Student: The target is an SRPBCC family protein from Micrococcaceae: MGTAAKNDENTAYQASEHISLPVQRVWALLTDFTAAPLWLTGVTEMHADAPLGLGVELEVRMGEHMRTYTLAGFAPERELVISTGDGDVHTIYEYQLSPDAGGTLLTLTVQVVISSQVPGDGWDIRRAVADAESSQLPAFKGYAELAP

The starting design is a 74-residue minibinder: MEEIRRLLLEEFGFTEEEVEQMLKNPSYFIFVIFDQYMSPEARREIANEKDAERQAAKLSKLFRLFSEYLREQQ

Predicted starting complex, target first:
């Protein structure tokens, strides 16, 4: 368990989507968190109370439930990393952007970090997360390509 | 799936409305379960190791059943 590992063990899901927009536009849409309810199913509110950057907190609401996420990586037009916490089980969403055939290749890697204090091997948790998040990139593509 | 619905209603105590949302929107399921049962605060409320092991086993079963439910919907 290395601190610098690519976390194949933690990786629950990885997928890519081609978006017919320049990288700069995809980045602007991806990081416009107040618009996230338009493409993140179930999210009713999402925002930051500070200028975006490494360590900035995001408030995320689904119905009556509220959580605080943190920007764990922030490289404009290249990489966005969102951590859902630091508890015994938490999820990390990593978005990578690169130019692709006149548009942007957007790659999502979803990792589920599970403490050794949690009994079991964690694969059921990772499979559930993978199944839950597999529609995210197609939804973002639809939103992005129709956004003004 | 009747088994996952029963588990969510009877053993986890969610309302019928919450269970409907969880089965309709998998991200909502993850959002709520991680917040209510897998946070440091939720772990602190467990009185002893035996209860912690029982809850972990119950959660593992829940995630397995939920994953199976989602695959059946495809």
């Amino acid at each position: 368990m290395g601190t610098a590992a690519k976390n194949d063990e933690n990786t629950a899901y990885q997928a890519s989507e081609h978006i017919s927009l320049p990288v700069q536009r995809v980045w602007a849409l991806l990081t416009d968190f107040t618009a996230a309810p338009l493409w993140l199913t179930g999210v009713t509110e999402m925002h930051a109370d500070a200028p975006l950057g490494l360590g900035v907190e995001l408030e995320v609401r689904m119905g009556e439930h509220m959580r605080t996420y943190t920007l764990a990586g922030f490289a404009p037009e290249r990489e966005l990393v969102i951590s859902t916490g630091d508890g015994d089980v938490h999820t990390i969403y990593e978005y990578q952007l690169s130019p692709d055939a006149g548009g942007t290749l957007l790659t999502l890697t979803v990792q589920v970090v599970i403490s050794s204090q949690v009994p079991g091997d964690g694969w059921d948790i990772r499979r559930a997360v993978a199944d839950a998040e597999s529609s995210q990139l197609p939804a973002f593509k639809g939103y992005a390509e129709l956004a003004p | 799936m009747e088994e996952i619905r029963r588990l969510l209603l009877e053993e986890f105590g969610f309302t019928e409305e919450e269970v409907e949302q969880m089965l309709k929107n998998p991200s909502y399921f993850i959002f709520v379960i991680f917040d209510q049962y897998m946070s440091p605060e939720a772990r602190r409320e467990i009185a002893n190791e035996k209860d912690a092991e029982r809850q972990a086993a119950k959660l593992s079963k829940l995630f397995r059943l939920f994953s199976e439910y989602l695959r059946e919907q495809q």

How does it sit?

Tutor: Binder helix 3 lies against target M62, H65, R67 and V89. Helix 4 meets target D88, while helix 5 follows the target helix from D124 to D131. Every structure and effect here comes from prediction, not measurement.

Student: Binder F31 lies against target V60, R61, M62, H65, M66, R67 and Y69, and A56 against P119. With F31->D and A56->G, would binding stay the same?

Tutor: No, it is predicted to increase, and this mutant becomes the reference. D31 keeps touching target M62 and forms a salt bridge with R67. G56 only grazes the target, but binder S60 gains a hydrogen bond to the target's D121 backbone. Charge pairing may help, though neither change is isolated.

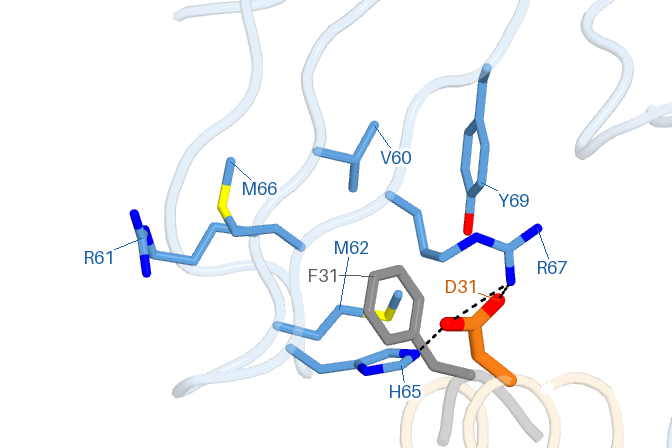
F31->D near target M62, R67 and Y69, with the old side chain gray, the new one orange and target residues blue. Each close-up shows one of several predicted models, with close polar atoms joined by dashes; only those that persist from model to model count as bonds in the text.

Student: Do D31->Q, at that bridge, and I46->L, which has no steady target contact, favour or disfavour binding?

Tutor: Neither, by prediction, so the reference stays. Q31 hydrogen-bonds to target R67, and L46 still lacks steady contact. A neutral polar partner may suffice for R67.

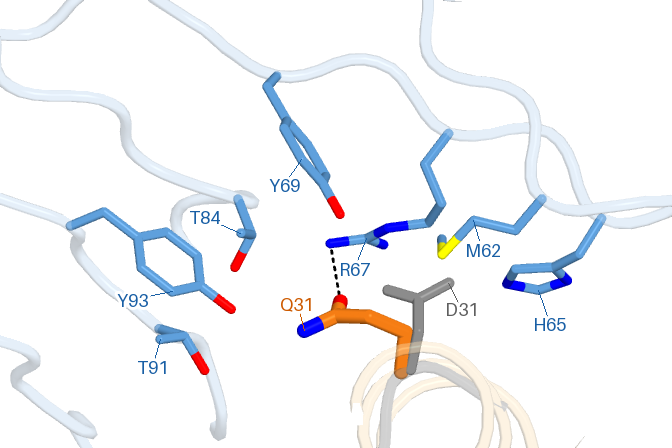
D31->Q near target M62, H65 and R67.

Student: A52 just brushes target P119. Would A52->Q raise or lower binding?

Tutor: It is expected to leave binding about the same. Q52 also only brushes P119, so this position probably matters little.

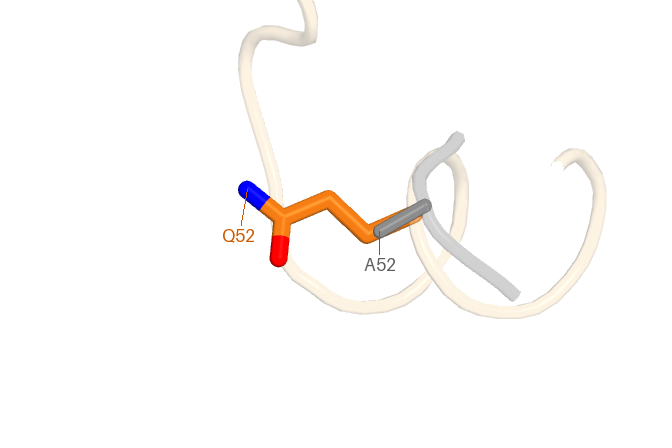
A52->Q, with no target residue near enough to draw.

Student: S60 bonds to the target's D121 backbone, and F63 rests on target D124, I125 and A128. Is my colleague right that S60->V with F63->L binds more poorly?

Tutor: Yes, predicted binding falls sharply. V60 touches target D124 but has no hydroxyl for the hydrogen bond, and the smaller L63 loses D124. Either loss could be responsible.

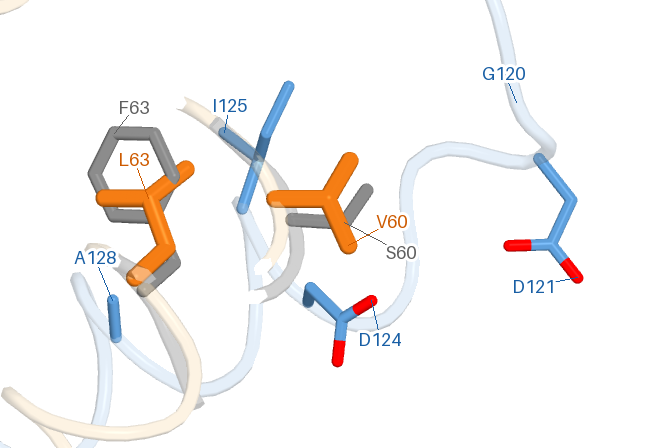
S60->V and F63->L near target D121, D124, I125 and A128.

Student: V32 touches target H65. What would you expect from V32->F?

Tutor: Probably no real difference in predicted binding. F32 still touches H65, and the pose shifts, with gains and losses elsewhere that may cancel.

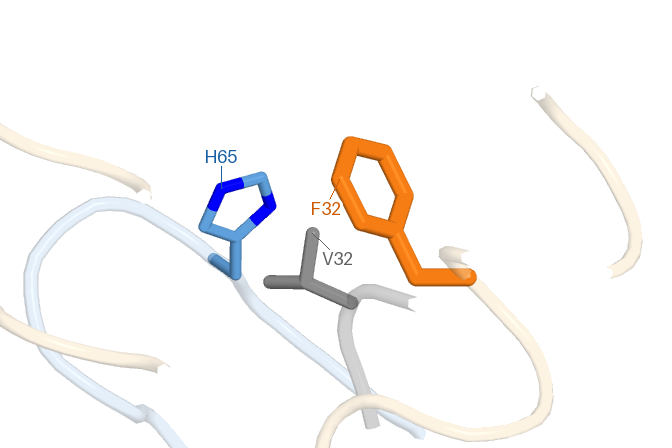
V32->F beside target H65.

Student: L59 grazes target P119. If L59->F were the only difference, would binding hold?

Tutor: No, it is predicted to decrease. F59 makes no steady target contact, and binder M38 loses target I125. The ring may disturb nearby packing.

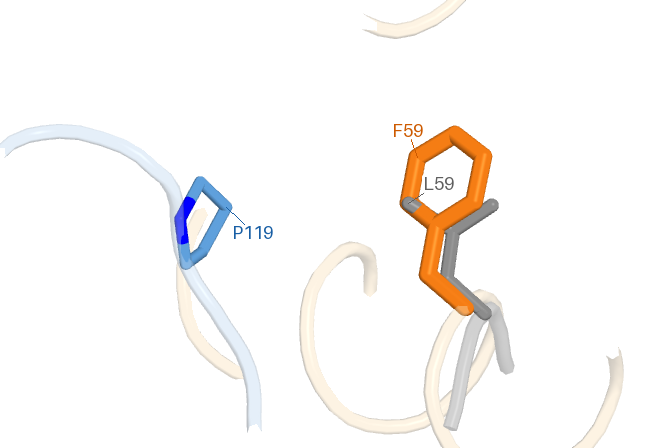
L59->F near target P119.

Student: M38 contacts target V89, V118 and I125, and L70 contacts D131 and A132. Do M38->L and L70->I favour binding?

Tutor: They do in the prediction, and both enter the reference. L38 retains only target V89, and I70 only D131, so the contacts do not explain the gain.

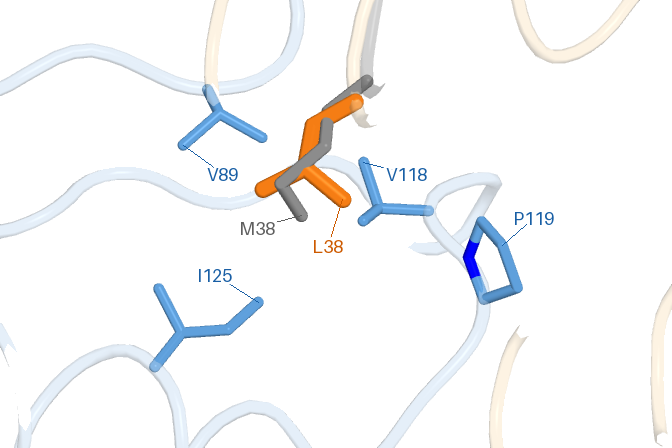
M38->L near target V89, V118 and I125.

Student: S27 now sits loosely by target T41, M62 and E133. Would S27->H raise or lower binding?

Tutor: Lower it, the prediction says. H27 hydrogen-bonds to target E133 and the T41 backbone, but binder S60 loses its bond to D121. Accommodating histidine may compromise the fit elsewhere.

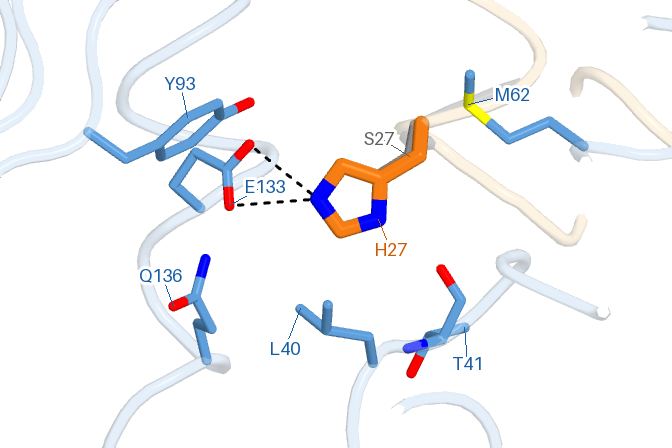
S27->H near target T41, M62 and E133.

Student: P26 rests on target A132, and L38 on V89. My colleague expects P26->K with L38->Y to bind less well. Do you agree?

Tutor: Yes, modelled binding is weaker. K26 keeps target A132, while Y38 adds V118 and a backbone hydrogen bond with D88. Yet the S60 bond to target D121 goes, perhaps because the bulkier ring or the missing proline alters the seating.

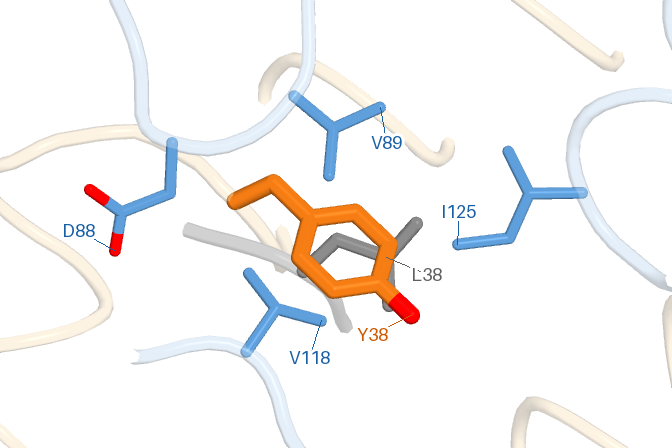
L38->Y near target D88, V89 and V118.

Student: K24 skims target T41, and F34 nestles against V89 and I125. What might K24->Y and F34->Y do?

Tutor: They are predicted to weaken binding greatly. Y24 stays peripheral, Y34 loses target I125, and binder I30, D35 and L38 lose contacts too. A hydroxyl may suit that greasy patch poorly, though the changes come together.

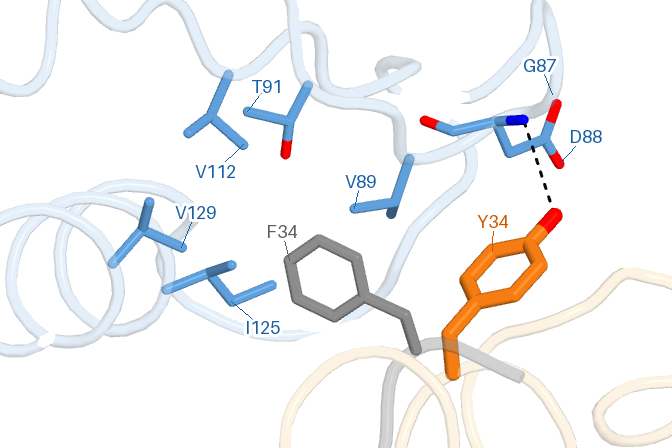
F34->Y near target V89, I125 and V129.

Student: F63 covers target D124, I125 and A128, and R64 forms a salt bridge with D124. Would binding be unchanged with F63->Q and R64->E?

Tutor: No, it drops steeply in the prediction, and no reliable pose emerges. Plausibly, glutamine cannot replace the ring's packing, and glutamate repels target D124.

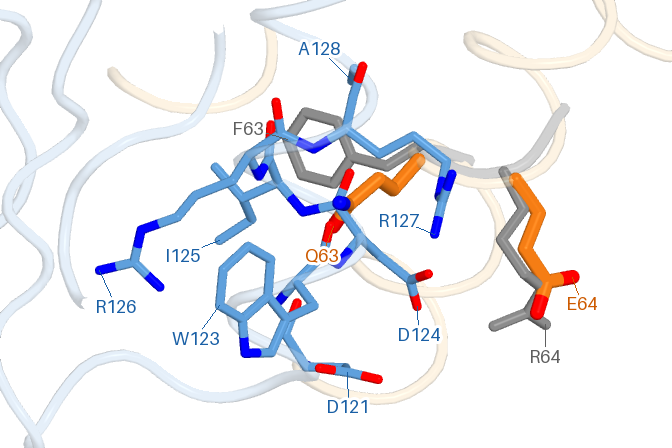
F63->Q and R64->E laid onto the reference's pose, near target D124, I125 and A128.

Student: R71 pairs with target D131. Does R71->K help or hinder?

Tutor: It hinders predicted binding. K71 keeps the salt bridge, but binder R64 loses target D124 and S60 loses D121. Arginine's reach may hold helix 5 in a better position.

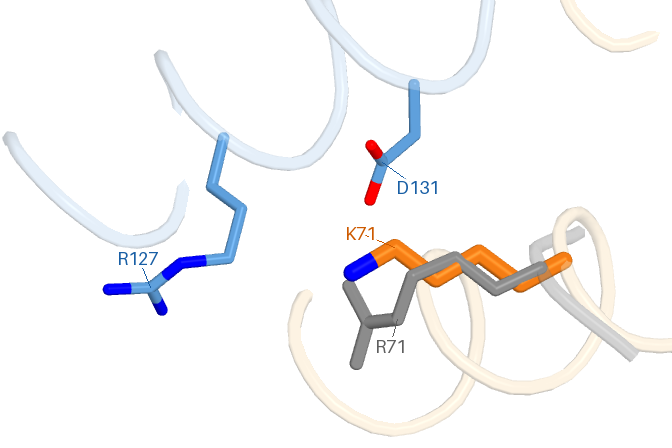
R71->K near target R127 and D131.

Student: R43 has a salt bridge to target D88 and touches Q117 and P119, while F66 grazes A128 and A132. Would R43->K with F66->L raise or lower binding?

Tutor: Most likely lower it, as computed. K43 keeps the bridge but loses the packing, and L66 only grazes target A128. Charge alone may be insufficient at 43, though F66->L could contribute.

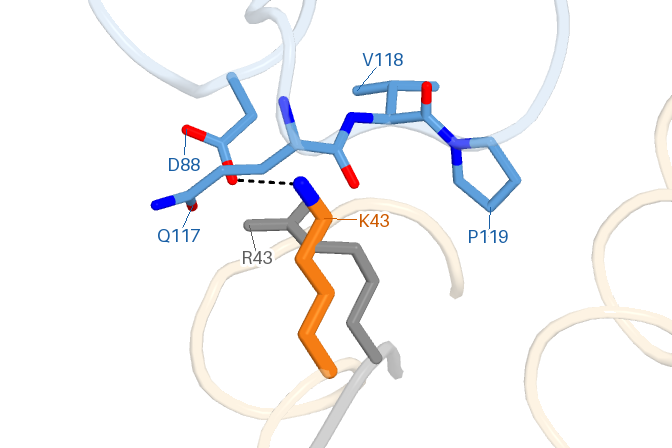
R43->K near target D88, Q117 and P119.

Student: Is my colleague right that R43->I, at that same D88 bridge, binds more poorly?

Tutor: No, it is predicted to bind more strongly and becomes the reference. I43 fits against target D88, Q117, V118 and P119, and binder I46 now reaches P119. Nonpolar packing on this loop apparently outweighs the bridge.

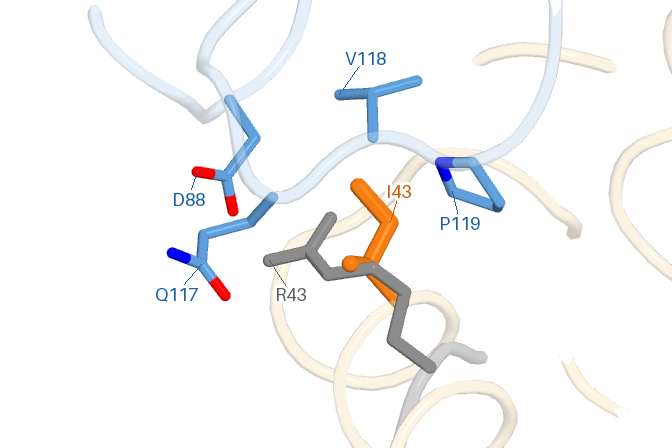
R43->I near target D88, Q117, V118 and P119.

Student: R64 pairs with target D124, and F66 lies lightly on A128 and A132. What would you expect of R64->L with F66->V?

Tutor: Much weaker predicted binding, with no dependable pose. Leucine cannot form the salt bridge, and valine may support helix 5 poorly. Their shares cannot be separated.

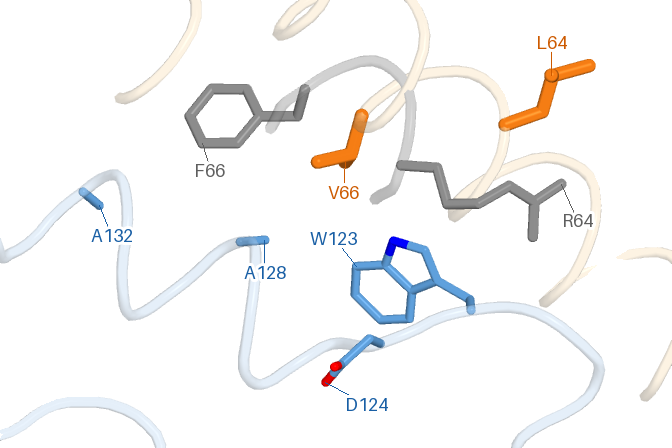
R64->L and F66->V near target D124, A128 and A132.

Student: I43 sits against target D88 and Q117 to P119, and S60 bonds to D121. With I43->Q and S60->T, would binding stay the same?

Tutor: No, a large decrease is predicted. T60 keeps the hydrogen bond, but Q43 hardly reaches its neighbours, and binder I46 loses target P119. Lost packing is a likely cause, although threonine's extra methyl may also matter.

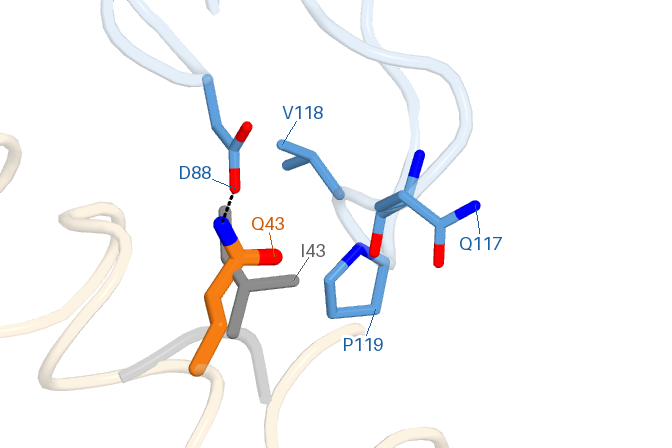
I43->Q near target D88, Q117, V118 and P119.

Student: D31 contacts target M62 and R67, and I43 the P119 loop and D88. Do D31->S and I43->R favour or disfavour binding?

Tutor: They disfavour it in the prediction. S31 hydrogen-bonds to target H65 and R67, without a salt bridge. R43 regains its bridge to D88 but gives up V118 and P119. The earlier single change at 43 suggests this reversal explains at least part of the decline.

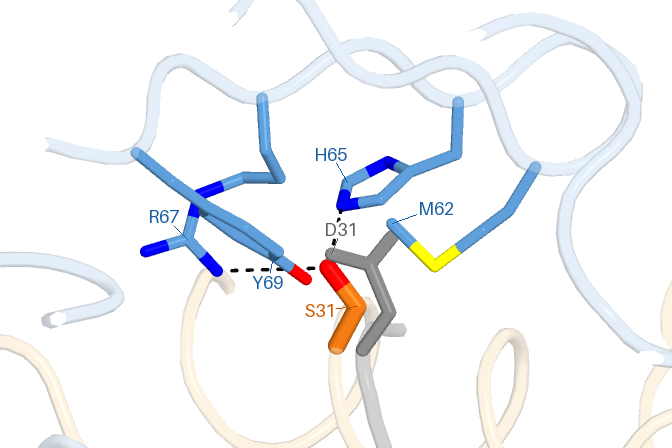
D31->S near target M62, H65 and R67.

Student: Which design is best overall?

Tutor: The one carrying F31->D, M38->L, R43->I, A56->G and L70->I, with a confidently modelled interface and far better predicted binding than the start.

Its sequence is: MEEIRRLLLEEFGFTEEEVEQMLKNPSYFIDVIFDQYLSPEAIREIANEKDAERQGAKLSKLFRLFSEYIREQQ

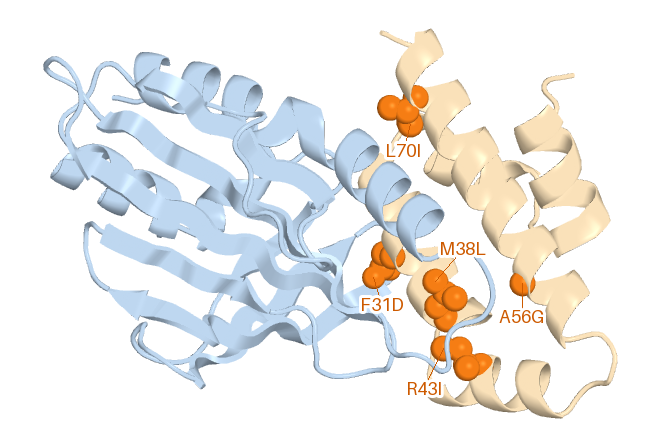
The final complex, target pale blue and binder pale orange, with side chains that differ from the start as orange spheres.

Student: What does this target want from a binder?

Tutor: The predictions favour a nonpolar centre with polar anchors. Binder F34, L38 and F63 cover the target's V89, I125, A128 and V129, and I43 packs against V118 and P119. Aspartate, or apparently glutamine, at binder position 31 suits target R67. Along helix 5, S60 bonds to the target's D121 backbone, while arginines at 64 and 71 pair with D124 and D131.

They argue against H27, F59 and K71. With less certainty, since the changes came in pairs, avoid tyrosine at 34 or 38, smaller residues at 63 or 66, replacing S60 and removing the positive charge at 64. Added contacts or a retained salt bridge do not guarantee better predicted binding when the fit suffers elsewhere.